The target is an HTH hxlR-type domain-containing protein: MDKSICPRFEKAMGLMSQRWTGLIIYQLLTGPQRFCSIESAIGVSGRVLSERLKDLENEGIVKREVFPETPVRIEYSLTKKGISLEPLMREMERWSQDWLEA

The starting minibinder is: SKFSKEEKKELEKLMKEAMEALEENWPKYDEAEKKVDESDKAAGLGNDDTADNDDLPVWIELKKIQKKYNAIMFRLMRLMFLYAQS

This is the structural model for those sequences.
Amino acid sequence: MDKSICPRFEKAMGLMSQRWTGLIIYQLLTGPQRFCSIESAIGVSGRVLSERLKDLENEGIVKREVFPETPVRIEYSLTKKGISLEPLMREMERWSQDWLEA
Amino acid sequence: SKFSKEEKKELEKLMKEAMEALEENWPKYDEAEKKVDESDKAAGLGNDDTADNDDLPVWIELKKIQKKYNAIMFRLMRLMFLYAQS
Repeated sequence: MDKSICPRFEKAMGLMSQRWTGLIIYQLLTGPQRFCSIESAIGVSGRVLSERLKDLENEGIVKREVFPETPVRIEYSLTKKGISLEPLMREMERWSQDWLEA
Repeated sequence: SKFSKEEKKELEKLMKEAMEALEENWPKYDEAEKKVDESDKAAGLGNDDTADNDDLPVWIELKKIQKKYNAIMFRLMRLMFLYAQS
């Protein structure tokens, strides 16, 4: 059953196969959030979250915005590219409810 | 349907095997991440200390476990794609 897969689709599968990537995207569907809000909502360690957010930024899925307030406010949000993944996240959620145990 | 009954059953079997492998490796992955978090907290570090310390043994162990787990997850995602076409 091993078939050739389009390189673009294979890259997408590689990204989505990493722990926390899908949950970070799913969490950010509700709007911009600070680092600690994402961390506490998902239960991911700070070092791992930092790495995943950098990866998602490099992929153009997440943007990091710095607001020059006192103290500085930093928020993470989905780009247009990131928001376009919402149907995929919803389908993965549905699939998990059908096939996986809580 | 693009797949025979036999092929669809084989896909279901392989998906089950991948899911079982993920279940077996999940506690190891979760524990490795907790050790990194505990190590960082004990050192007073947070995301602002993003200067990478690639030599940290708990980080190295986590990366090893991540690689194995991600490969299994990748295989499951490929199987899910094929199954959706069946």

All structures and effects of sequence changes described here are computed predictions, not measurements.

The first variant puts F74K into the starting binder, our initial working design. F74, in helix 2, rests against target E10, M13 and G14. Predicted binding resembles that of the working design, which stays unchanged. The lysine gives up M13 but forms a salt bridge with E10, plausibly an even trade.

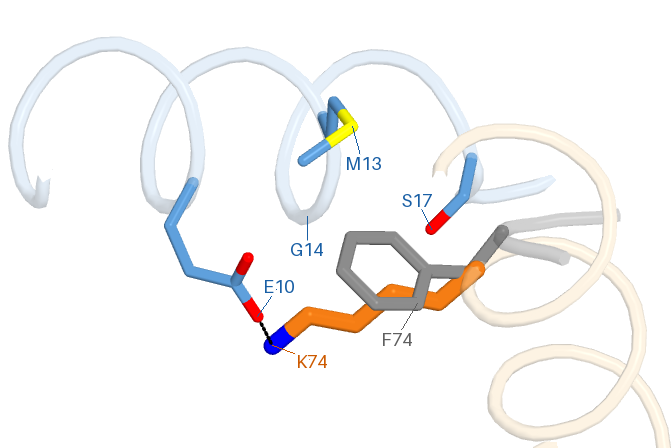
F74K beside target E10, M13, G14 and S17, with the old side chain gray, the new one orange and target residues blue. Throughout, dashed lines are the polar contacts of just the one model drawn; the text goes by what most predictions agree on, which may be fewer bonds.

N70D/M77Q alters helix 2, where N70 meets target Q18 and M77 meets target M16 and S17. Our model suggests that the pair hardly affects recognition. D70 keeps Q18, Q77 keeps only S17, and binder Y29 gains a possibly compensating hydrogen bond to target R52.

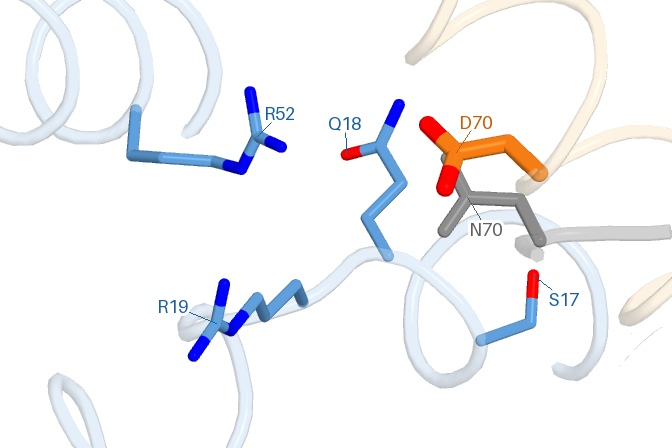
N70D with target S17, Q18, R19 and R52.

L11V shortens a helix 1 side chain that touches target M1. With this swap, the complex should be about as stable as before. Valine loses the contact, but binder F3 picks up M1, perhaps filling in.

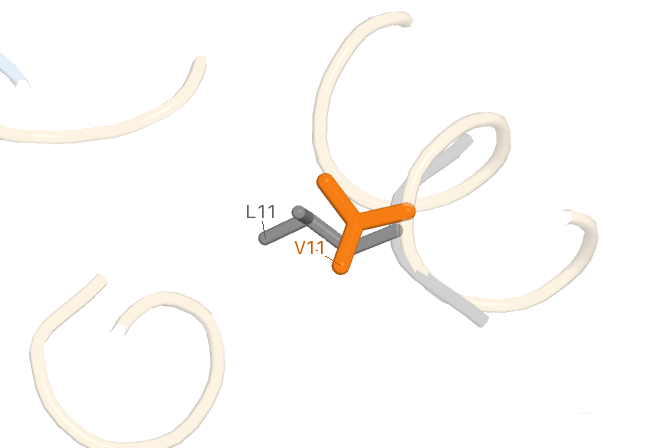
L11V, with the old binder overlaid on the new pose and no target residue nearby.

K63R changes a helix 2 lysine that pairs with target E51 near the positive target R52. Predicted binding stays level with the working design's. Arginine preserves the charge and the salt bridge, which probably explains the tie.

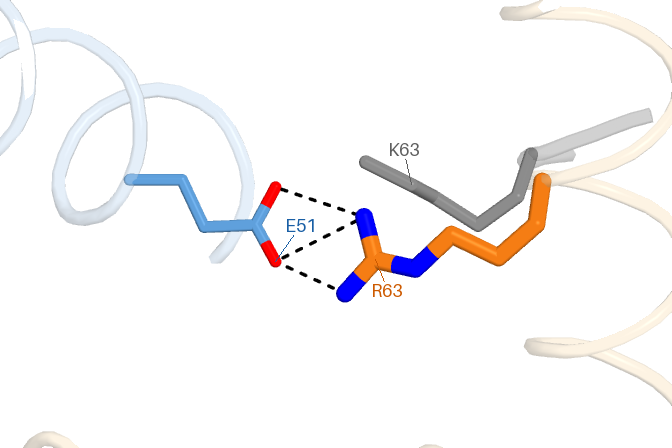
K63R with target E51.

E7L replaces a helix 1 glutamate that only grazes target M1. The model suggests essentially unchanged recognition. Leucine finds no lasting contact, so the position seems peripheral.

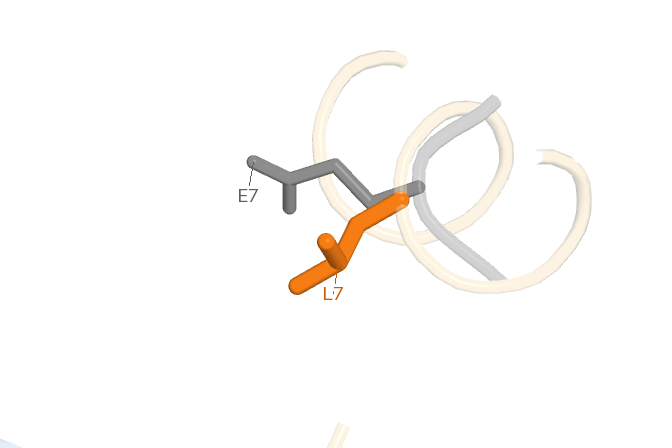
E7L, with the old binder overlaid on the new pose and no target residue in range.

A51Y enlarges a loop residue that has no consistent contact with the target. Assuming the binder acquires it, the complex is predicted to be far more stable, and this variant becomes the working design. Tyrosine lies against target G46, R47 and S50. Its broad ring probably covers helix surface that alanine cannot reach, left accessible by glycine's lack of a side chain.

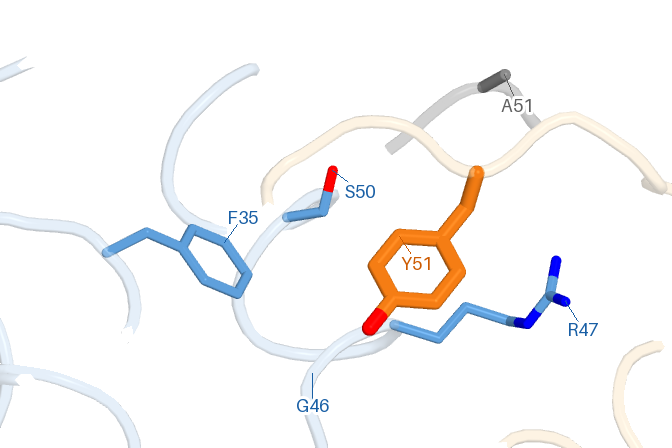
A51Y with target F35, G46, R47 and S50, the old binder overlaid on the new pose.

L82D puts a charge late in helix 2, where leucine touches target K3 and I5. Modelled binding resembles that of the working design. Aspartate merely brushes target M1, suggesting that the leucine's contacts contribute little.

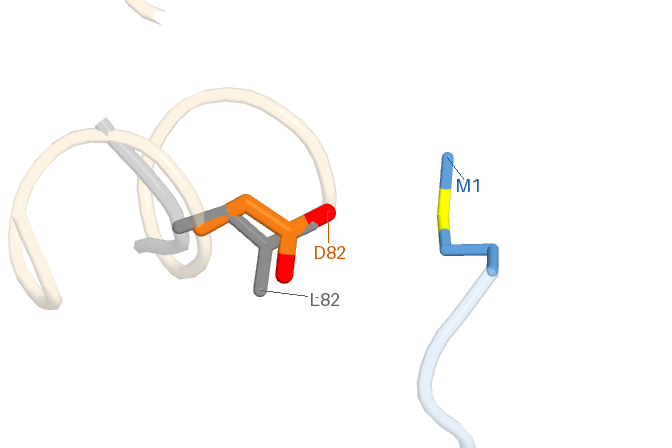
L82D with target M1, the old binder overlaid on the new pose.

E33W replaces a helix 1 glutamate that nestles against target R19, W20 and V48, with a salt bridge to R19 and a hydrogen bond to W20. Our model suggests that this severely hinders recognition. The variant cannot be placed reliably, so its contacts are unknown. A bulky indole may simply not fit this partly polar site.

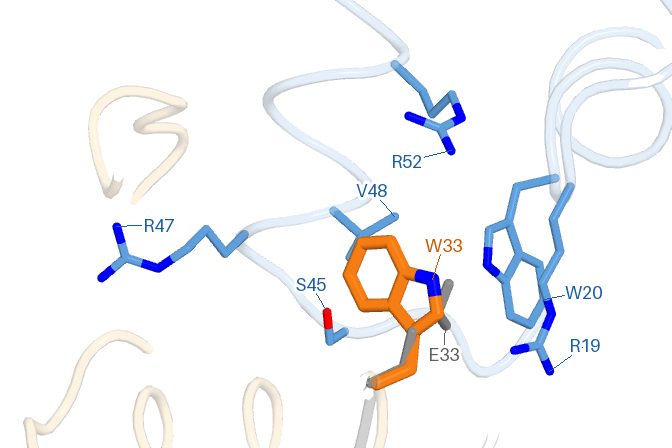
E33W laid onto the earlier design's pose, with target R19, W20, S45, R47, V48 and R52.

L11F/D49Q combines two swaps. Binder L11 touches target M1, while loop residue D49 contacts target F35, hydrogen-bonds with S50 and Y76, and pairs with R64. The complex is expected to remain about as stable. F11 keeps M1, whereas Q49 only skims S50. Binder D48 takes over F35, but the contacts do not fully explain why losing the polar network costs so little.

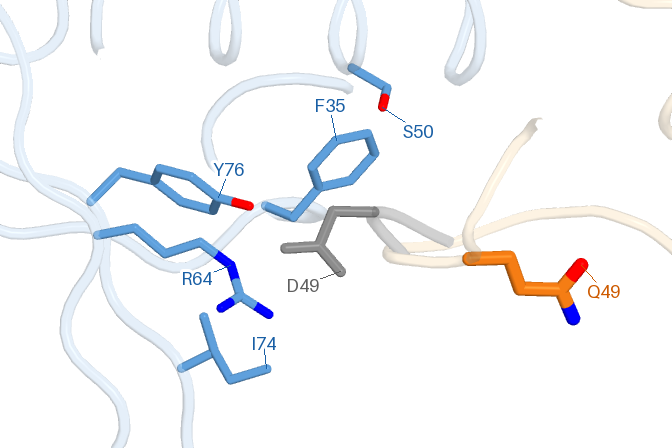
D49Q with target F35, S50, R64, I74 and Y76.

Y51E/K63R replaces both the tyrosine lying on target G46, R47 and S50 and the lysine paired with target E51. Predicted binding trails the working design's by a wide margin. The new glutamate makes only a backbone hydrogen bond to R47, while R63 keeps the salt bridge. Since K63R alone was neutral earlier, losing the ring is the likelier cause.

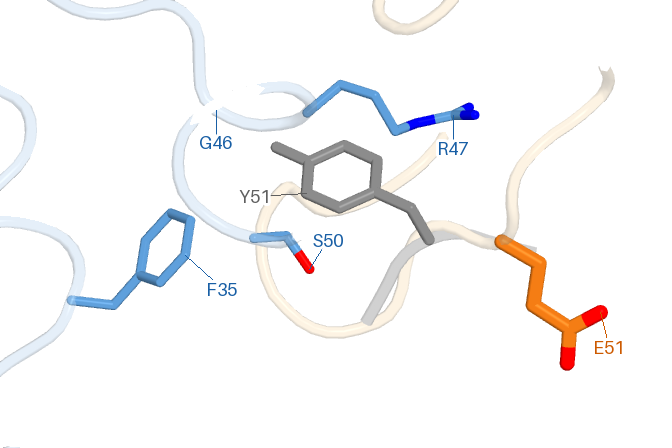
Y51E with target F35, G46, R47 and S50.

W59H shrinks a helix 2 residue spanning target R47, V48 and E51. The model points to much poorer recognition. Histidine reaches only R47, probably because it is too small and polar to replace the indole's broad face.

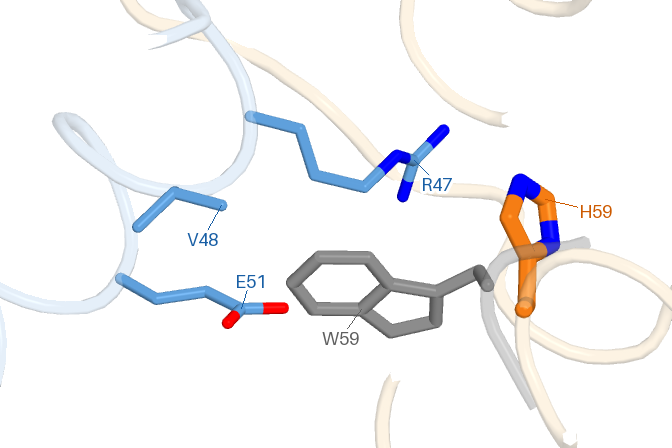
W59H with target R47, V48 and E51.

L11W adds bulk where the binder's leucine meets target M1. With it, the complex should be about as stable as before. Tryptophan still touches M1. Small and large hydrophobic residues fare alike here, suggesting that this contact with the target's chain end matters little.

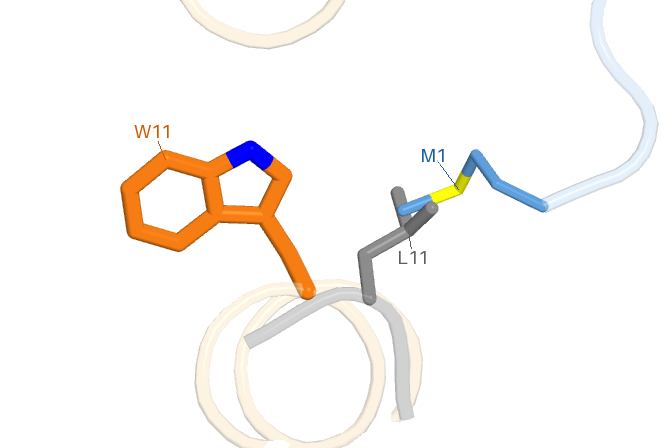
L11W with target M1.

F74T removes the binder ring resting on target E10, M13 and G14. Computed binding is similar to the working design's. Threonine only grazes target G14 and S17. With lysine also tolerated, the ring appears dispensable despite its contacts.

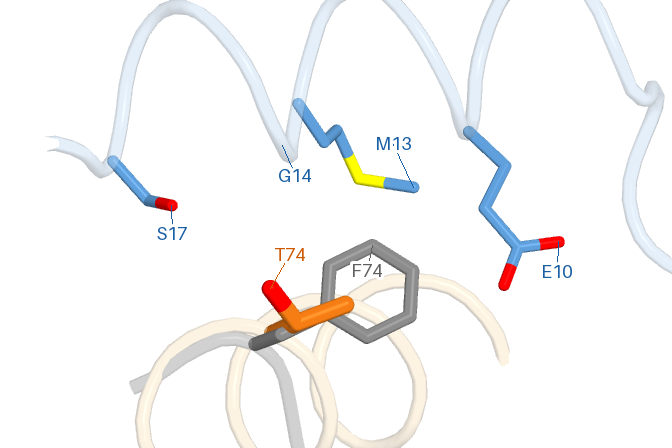
F74T with target E10, M13, G14 and S17.

K2R alters the binder's N-terminal loop, where lysine scarcely reaches target K3. Our model suggests no appreciable effect on recognition. Arginine is just as loosely engaged, consistent with a position on the fringe.

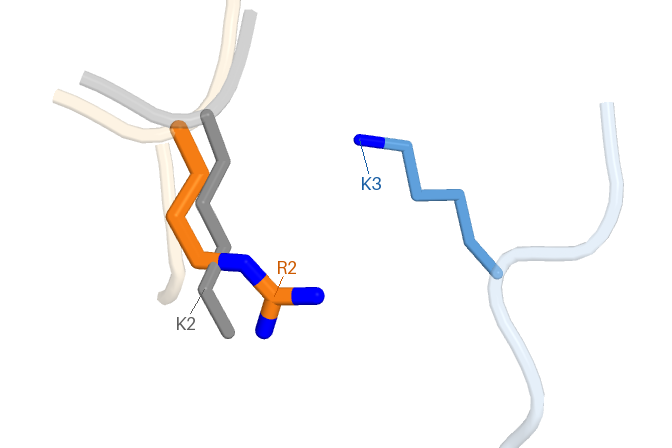
K2R with target K3.

D30W replaces a helix 1 aspartate that forms a salt bridge with target R19. If the binder takes this swap, the complex is predicted to be less stable. Tryptophan makes only glancing contact with R19, apparently too little to repay the lost charge pairing.

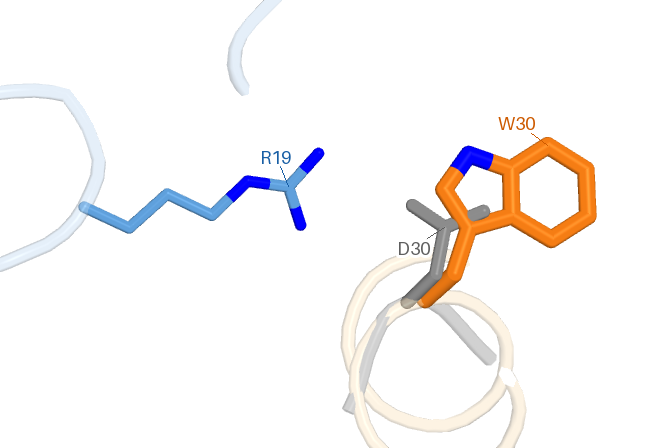
D30W with target R19.

K2E reverses the charge of the binder lysine that brushes target K3. Predicted binding again resembles that of the working design. Glutamate forms no salt bridge with K3, so opposite charges seem to offer little when contact is this slight.

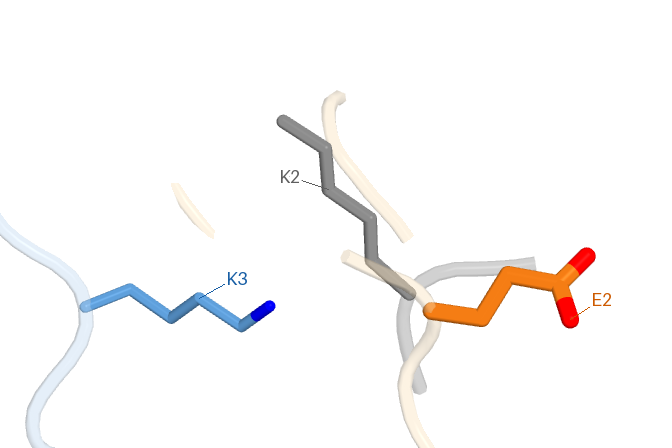
K2E with target K3.

Q66D introduces an acid in helix 2, where glutamine lightly touches target V48, E51 and R52. The model suggests that it enhances recognition, and it joins the working design. Aspartate forms a salt bridge with R52, which probably outweighs repulsion from nearby E51. Meanwhile, binder E33 trades its salt bridge to target R19 for hydrogen bonds to target S45, so part of the benefit may be indirect.

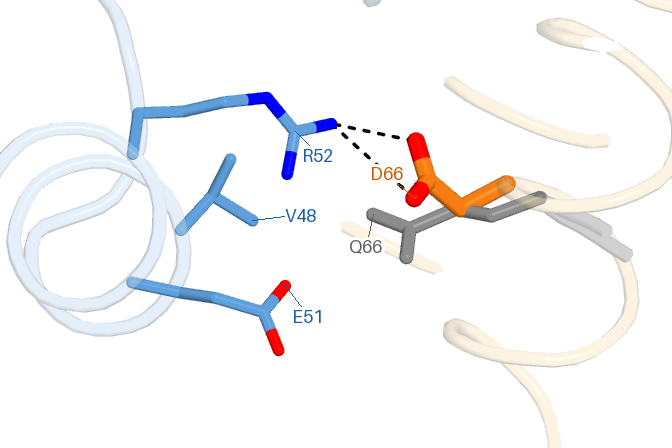
Q66D with target V48, E51 and R52.

W26L/L62F changes both binder helices, at residues now in marginal contact with target R19 and V48, respectively. With both swaps, the complex is expected to be more stable, and the pair is carried forward. L26 stays marginal, while F62 settles against V48. Better hydrophobic packing is a plausible reason, but neither swap is tested alone.

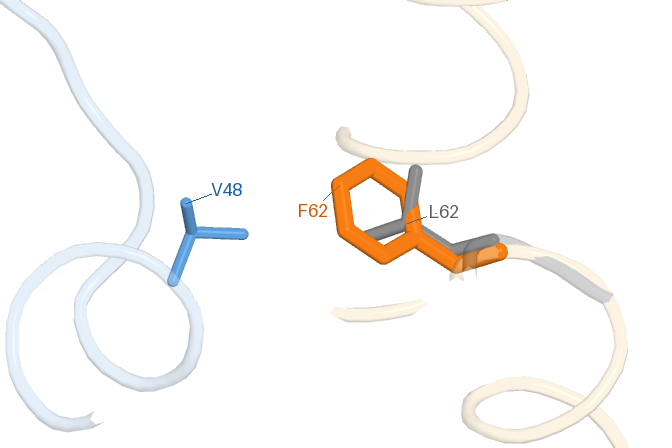
L62F with target V48.

E33K reverses the charge of the binder glutamate, which now hydrogen-bonds with target W20 and S45 and touches V48. Predicted binding trails that of the working design. Lysine still lies against W20 and S45 but loses the hydrogen bonds, probably because its amine cannot accept them as a carboxylate does.

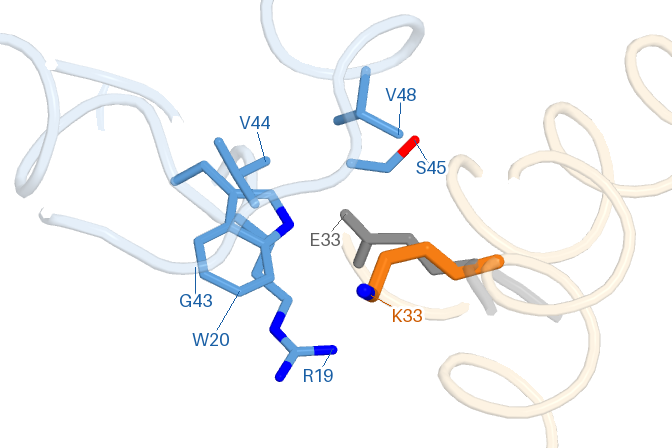
E33K with target R19, W20, G43, V44, S45 and V48.

The best design overall, predicted to bind far better than the start, carries W26L/A51Y/L62F/Q66D: SKFSKEEKKELEKLMKEAMEALEENLPKYDEAEKKVDESDKAAGLGNDDTYDNDDLPVWIEFKKIDKKYNAIMFRLMRLMFLYAQS

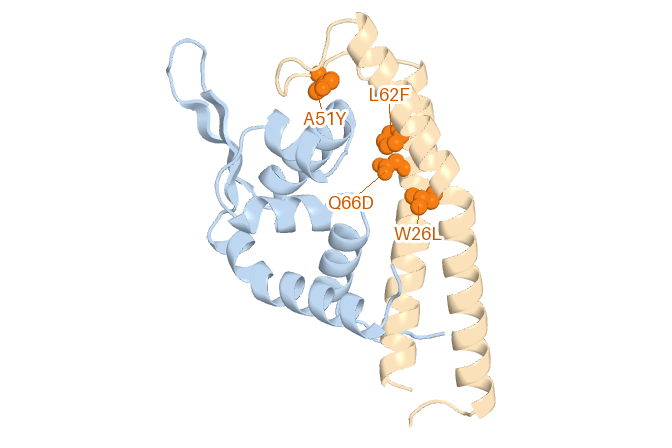
The final complex, with the target pale blue, the binder pale orange and side chains that differ from the start as orange spheres.

For this target, the predictions favor large aromatic side chains over its helical stretch from G46 to E51. Binder Y51 covers target G46, R47 and S50, and binder W59 spans target R47, V48 and E51. Binder F62 adds packing at V48, though it is supported only together with L26.

Around that patch, the predictions favor well-placed acids: binder D30 facing target R19, binder D66 facing target R52, and binder E33 accepting hydrogen bonds from target W20 and S45.

They argue against smaller, polar residues at binder positions 51 and 59, tryptophan at 30 or 33, and a positive charge at 33. Binder positions 2, 7, 11, 49, 63, 70, 74, 77 and 82 tolerate the swaps tried without a clear predicted gain, so a modelled contact alone does not show that a residue carries the interface.